A tryptophan on a loop, offering a broad indole ring, was the most distinctive residue of the site on UPF0102 protein SAMN00808754_1232. Beside it lay a helix bearing both apolar and acidic side chains, and beyond that a loop running into a strand. A helical minibinder of 64 residues was varied against this surface. All structures and binding effects described here were predicted by computation, and none was measured experimentally.

Target sequence: MNCGRRQKGWQGEEVAATFLKEQGYHLRERNFRCPLGEIDIVAEEGGEIVFIEVRTRSSSAFGLPQESIDFRKQNRLRRLASFYLKQRKLHGQPCRFDVVAVLLNGQGRVARIELIRGAF

Starting binder sequence: GERERRRVLREARRLARRMRRGEPVDVARAFATAAELGRHGLKREARALLRVIFRYQRRQRLAQ

A model of the two together, with the target as the first chain:
Amino acid sequence: MNCGRRQKGWQGEEVAATFLKEQGYHLRERNFRCPLGEIDIVAEEGGEIVFIEVRTRSSSAFGLPQESIDFRKQNRLRRLASFYLKQRKLHGQPCRFDVVAVLLNGQGRVARIELIRGAF
Amino acid sequence: GERERRRVLREARRLARRMRRGEPVDVARAFATAAELGRHGLKREARALLRVIFRYQRRQRLAQ
């Protein structure tokens, strides 16, 4: 029942995937999973491998300082990225981490989508 | 149902035409319509509407 909070169905992940393609990203994989965790989207853009976290944010957070992905999660994502690059034989490829923020209005409906390149 | 699927398609087409013309559109309504299309298995149509929305929002921001 808590689909909107952590569910990545049509509203979150599909919107993000469609948006990234429109921005010129070539999607490699979605929902990559391994023992270390999962990566929402892996793509290629600008000659880099891009690891993408999709986040849903409410309108009440729009005007506040952006809450950064905490240090422990950043480190976990870096370890996941290293595992991915090794497994796909892409070690040595330049890479970065992006965030797609799916912004909801006060009624919980998607009102905007944002891309934060190089978020960490 | 089939009736709802046709209704959602008509609404999606109406919103897309308005957005392409630069006419005012409730963007949250447009995103909701794309989600409805997806729920009815009309995924290609949903993605097409999303692309129109993304381009519309970009144009509106540049016009500010």

In the starting model, binder helix 3 lay against the target helix, with Leu50 and Phe54 covering target Val15 and Thr18. Binder Arg47 and Arg55 formed salt bridges with target Glu14 and Glu22, respectively, while Phe31 of helix 2 rested on target Val110 and Ala111. Each variant was made from, and compared with, the current lead, meaning the best design up to that point.

## Variant 1: A34D

The A34D swap in helix 2 was strongly disfavored by the calculation. Binder Ala34 had only grazed target Trp10, and with aspartate there the complex could not be modelled reliably. A carboxylate may have been costly to desolvate so near the indole. The starting design remained the current lead.

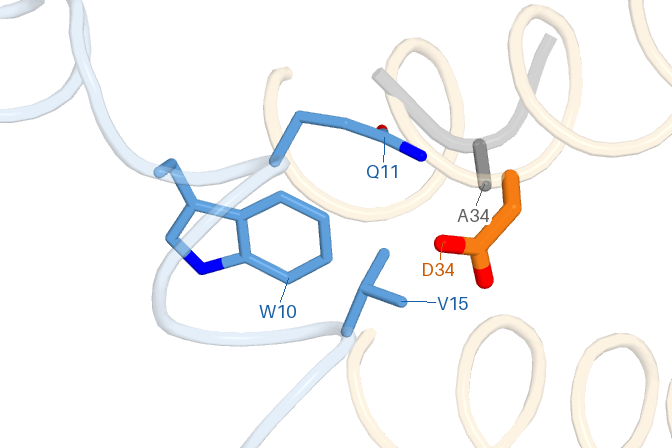
The A34D swap beside target Trp10, Gln11 and Val15, with the old side chain in gray, the new one in orange and target residues in blue. Each close-up shows one of several predicted models, with close polar atoms joined by dashes; the text counts only contacts that most of the models share.

## Variant 2: Q57W

The calculation strongly disfavored Q57W, in helix 3. Binder Gln57 had hydrogen-bonded to the backbone of target Ala111, whereas the variant had no dependable placement. A rigid, bulky indole probably could not reproduce the bond that a flexible amide made to the strand.

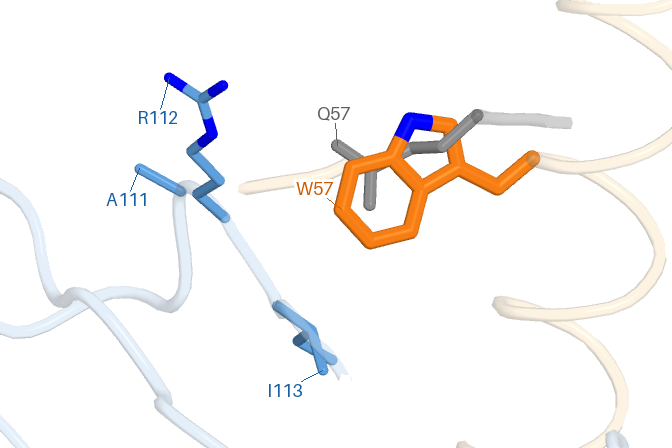
The Q57W swap with target Ala111, Arg112 and Ile113.

## Variant 3: A28D

A28D, in helix 2, was heavily disfavored. Binder Ala28 had lightly touched target Asn105, Arg109 and Val110, and the docking became uncertain with aspartate. The nearby arginine might have offered a charge partner, but the space against this loop seemed to suit a small, neutral residue.

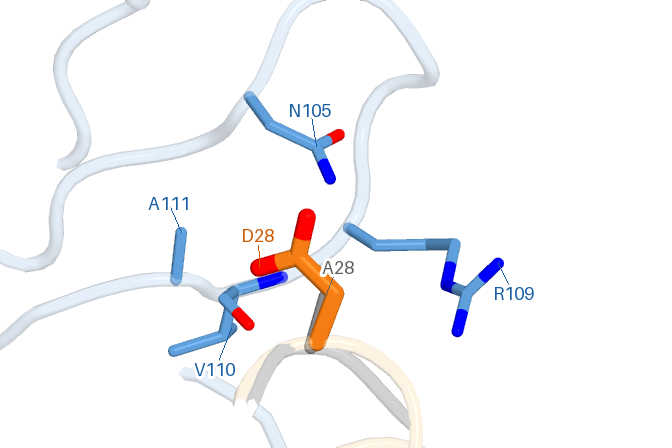
The A28D variant laid onto the earlier pose, with target Asn105, Arg109, Val110 and Ala111.

## Variant 4: K43G

K43G, in helix 3, was strongly favored by the calculation and became the current lead. Lysine and glycine alike made only marginal contact with target Trp10, but binder Ala35 and Arg47 now settled against that residue. Removing a long, charged side chain may have let the neighbouring surface close around the tryptophan, which would make the benefit indirect.

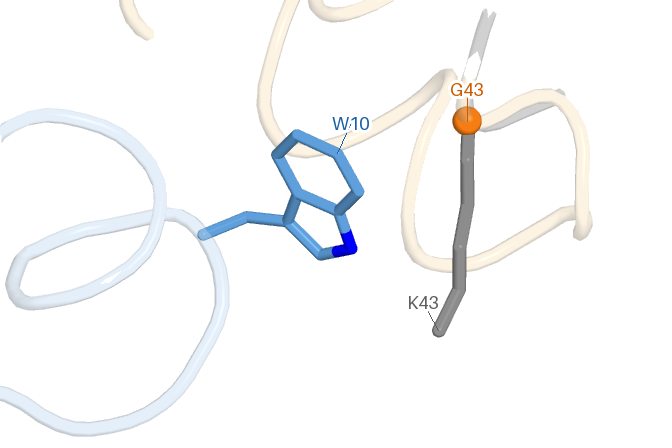
The K43G swap beside target Trp10.

## Variant 5: A35K

The helix 2 swap A35K was strongly disfavored. Binder Ala35 had rested on target Trp10, whereas lysine lay against Gln11 instead. Binder Arg47 also shifted its packing from target Thr18 to Glu14. The longer side chain appeared to disturb a close fit that a methyl group had allowed.

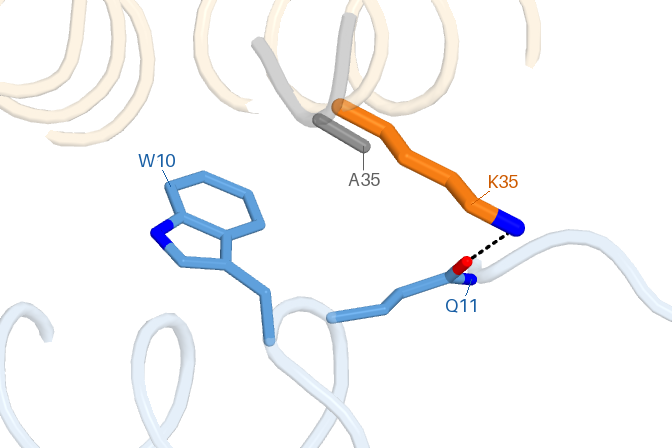
The A35K swap with target Trp10 and Gln11.

## Variant 6: R39D

The calculation favored R39D, in helix 2, and the swap joined K43G in the current lead. Both arginine and aspartate merely brushed target Trp10, so the contacts did not explain the gain. Reducing the positive charge of an arginine-rich binder was one possible contribution.

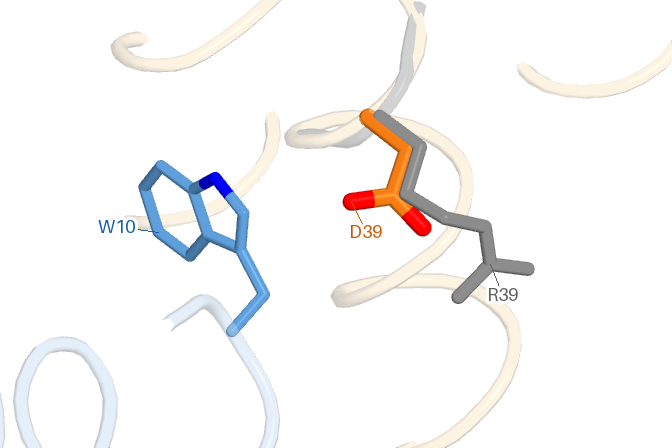
The R39D swap beside target Trp10.

## Variant 7: F31D

F31D, in helix 2, was heavily disfavored by the calculation. The ring of binder Phe31 had covered target Val110 and Ala111, and no trustworthy arrangement emerged with aspartate. A short, charged group was presumably a poor partner for this apolar patch.

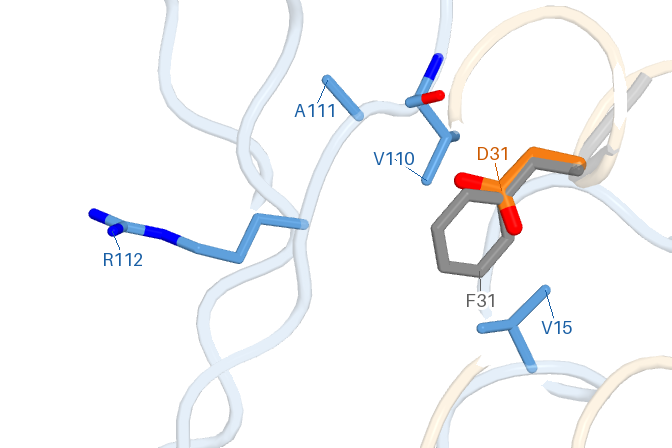
The F31D variant superposed on the earlier pose, with target Val15, Val110, Ala111 and Arg112.

## Variant 8: V27E

With V27E in helix 2, the design was strongly disfavored. Binder Val27 had skimmed target Val110 and Ala111, and glutamate kept only a faint contact with Ala111. So small a change hardly accounted for the outcome, although a charge bordering the apolar patch may have been unwelcome.

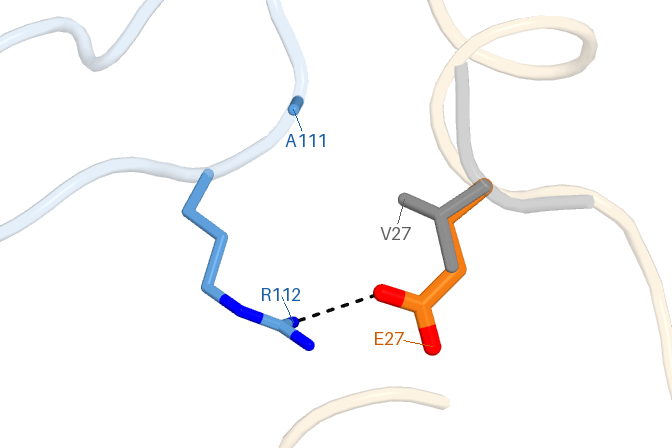
The V27E swap with target Ala111 and Arg112.

## Variant 9: G38Q

The calculation strongly disfavored G38Q, in helix 2. The backbone hydrogen bond from binder Gly38 to target Trp10 gave way to packing by the glutamine. Binder Arg47 also lost both its contact with Trp10 and its salt bridge to target Glu14. Glycine probably allowed a close approach that the added side chain obstructed.

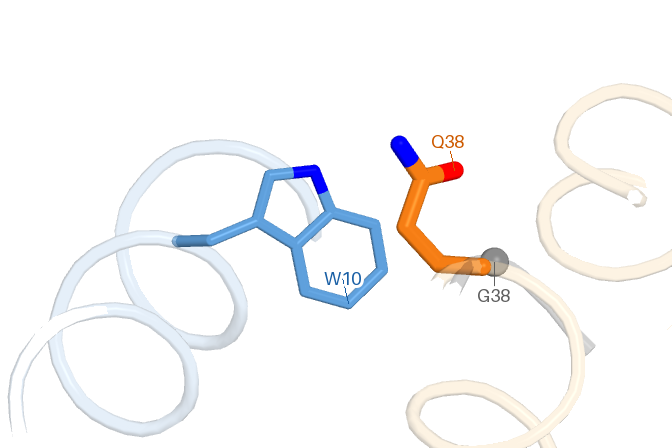
The G38Q swap beside target Trp10.

## Variant 10: F31W and R47V

Together, F31W in helix 2 and R47V in helix 3 were strongly disfavored. Binder Phe31 had contacted target Val110 and Ala111, while Arg47 had lain along target Trp10 and Thr18 and paired with Glu14. The variant could not be placed with confidence. Valine could not supply that salt bridge, and tryptophan may have been too large, but the two effects were not separable.

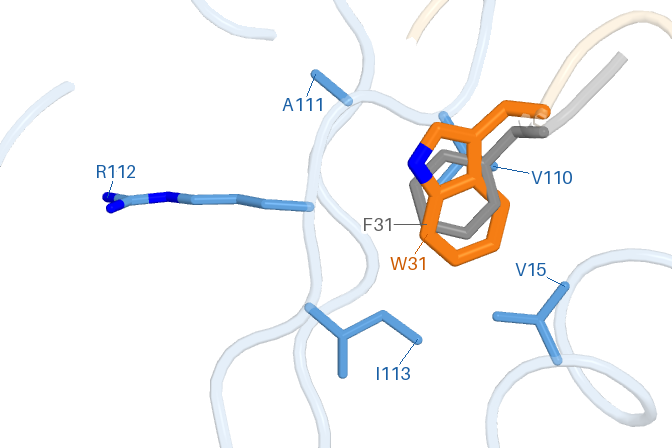
The F31W swap with target Val15, Val110, Ala111, Arg112 and Ile113.

## Variant 11: A46R and R47Q

The adjacent helix 3 swaps A46R and R47Q were heavily disfavored. Both original residues had touched target Trp10, and the new complex was poorly defined. Moving the arginine back by one position turned it about a hundred degrees around the helix, plausibly crowding the tryptophan while giving up the charge pair with target Glu14. Neither swap was tested alone.

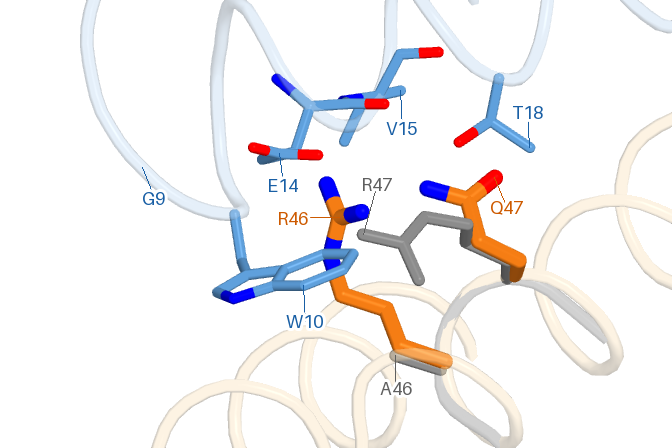
The A46R and R47Q variant laid onto the earlier pose, with target Gly9, Trp10, Glu14, Val15 and Thr18.

## Variant 12: A35V

A35V, in helix 2, was strongly disfavored by the calculation. Valine kept the contact with target Trp10 and added Gln11, and binder Ala32 reached target Arg109. However, binder Leu50 lost its contact with Trp10, and Phe54 came away from target Val15. Even modest extra bulk seemed to displace helix 3, at a cost that the new contacts did not repay.

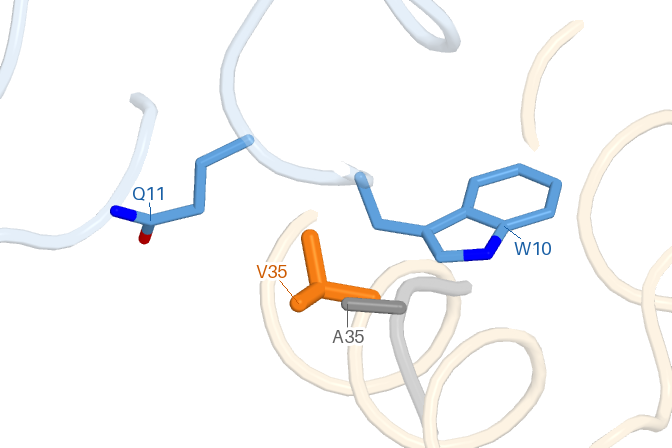
The A35V swap with target Trp10 and Gln11.

## Variant 13: A35Q

At the same position, the calculation strongly disfavored A35Q. Glutamine still lay against target Trp10, and binder Ala28 gained contact with target Arg109, but binder Phe54 parted from target Glu22. Charged, branched and neutral polar replacements had all fared badly here, which suggested that size was the constraint.

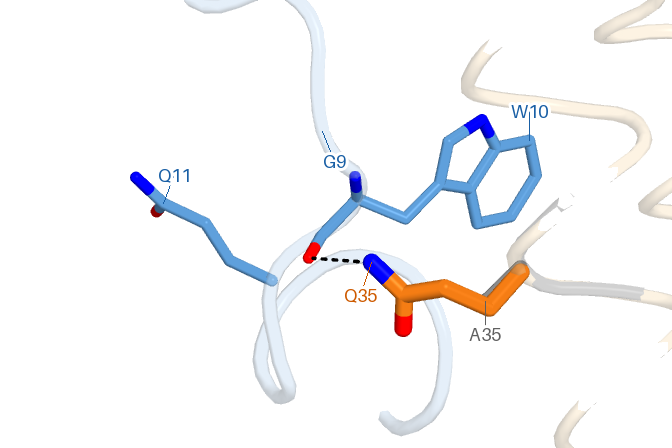
The A35Q swap with target Gly9, Trp10 and Gln11.

## Variant 14: R51K and R61I

The pairing of R51K and R61I in helix 3 was disfavored, though less severely than the other rejected variants. Binder Lys51 kept the packing against target Glu22 and added a salt bridge to it. Ile61 removed a like-charge encounter with target Arg112, which it scarcely reached. Both changes looked helpful, so the contacts left the result unexplained, and neither swap could be singled out.

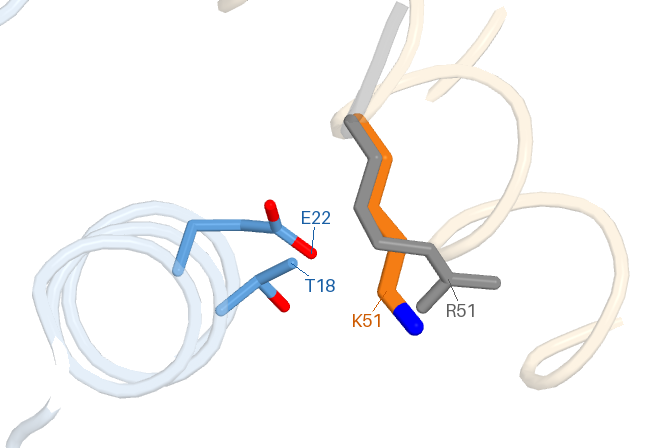
The R51K swap with target Thr18 and Glu22.

## Variant 15: L50E and F54Y

Combining L50E and F54Y in helix 3 gave a strongly disfavored design. Binder Leu50 had contacted target Trp10, Val15 and Thr18, and Phe54 had spanned target Val15, Thr18, Phe19, Glu22 and Ile113. No reliable binding mode was predicted for the variant. Burying glutamate in this largely apolar centre was a likely cause, although the tyrosine could also have contributed.

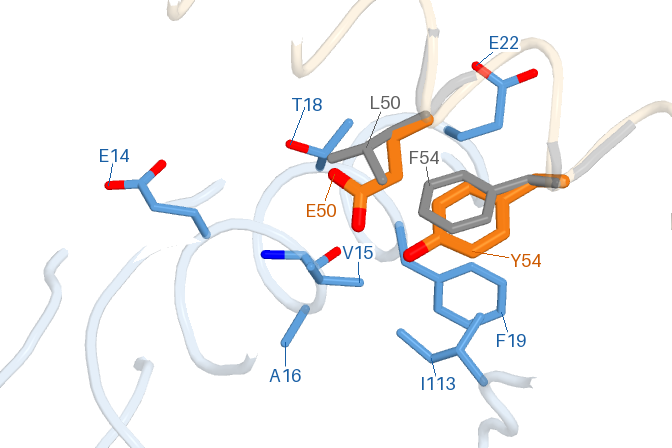
The L50E and F54Y variant superposed on the earlier pose, with target residues including Val15, Thr18, Phe19, Glu22 and Ile113.

## Variant 16: R18A and F31Y

R18A in helix 1 and F31Y in helix 2 were jointly favored by the calculation, and both were kept. Binder Tyr31 retained the contacts with target Val110 and Ala111 and extended to Ile113, which binder Phe54 relinquished. Binder position 18 had no consistent target contact before or after. The tyrosine offered the more visible explanation, but alanine could have helped through helix stability or net charge.

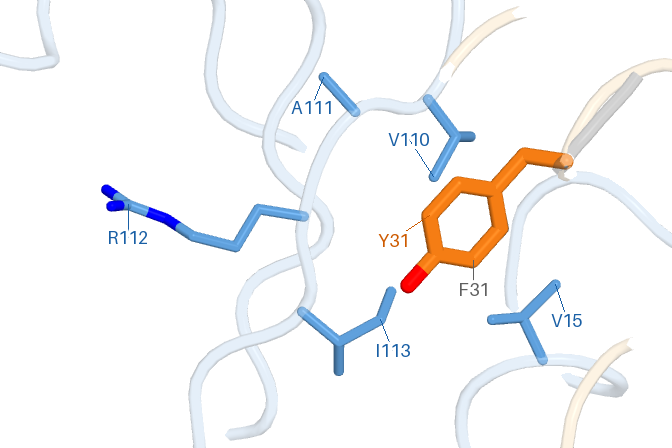
The F31Y swap with target Val15, Val110, Ala111, Arg112 and Ile113.

## The resulting design

The best design overall carried R18A, F31Y, R39D and K43G. It was strongly favored over the start, and its interface was predicted with confidence.

Final binder sequence: GERERRRVLREARRLARAMRRGEPVDVARAYATAAELGDHGLGREARALLRVIFRYQRRQRLAQ

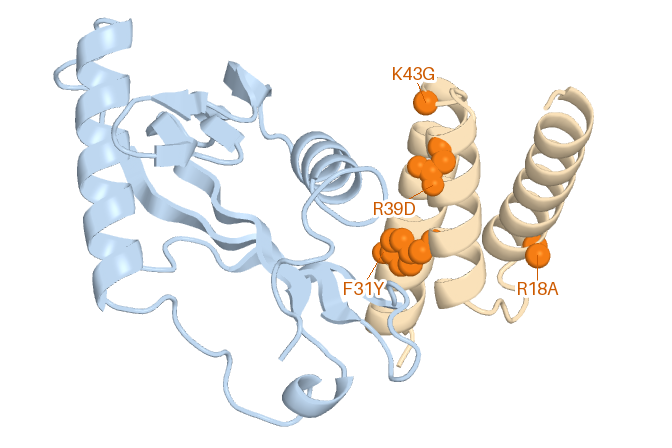
The whole final complex, with the target in pale blue, the binder in pale orange and the side chains that differ from the start as orange spheres.

Around target Trp10, the predictions favored small binder residues: Ala35 and Ala46 against the tryptophan, Gly38 for its backbone hydrogen bond, and Gly43 nearby. Along the target helix, the favored designs kept apolar Leu50 and Phe54 over Val15 and Thr18, flanked by Arg47 and Arg55 to pair with target Glu14 and Glu22. At the strand, they kept phenylalanine or tyrosine at binder position 31 and the Gln57 amide for the backbone of target Ala111.

The predictions argued against added bulk at binder positions 35, 38 and 57, and against acidic residues at 27, 28, 31 and 34, although aspartate was favored at the peripheral position 39. Replacing Arg47 or charging position 50 also looked unpromising, on the evidence of paired swaps only. Overall, the calculation favored a binder that left room for the tryptophan, covered the apolar centre and kept its charges at the margins.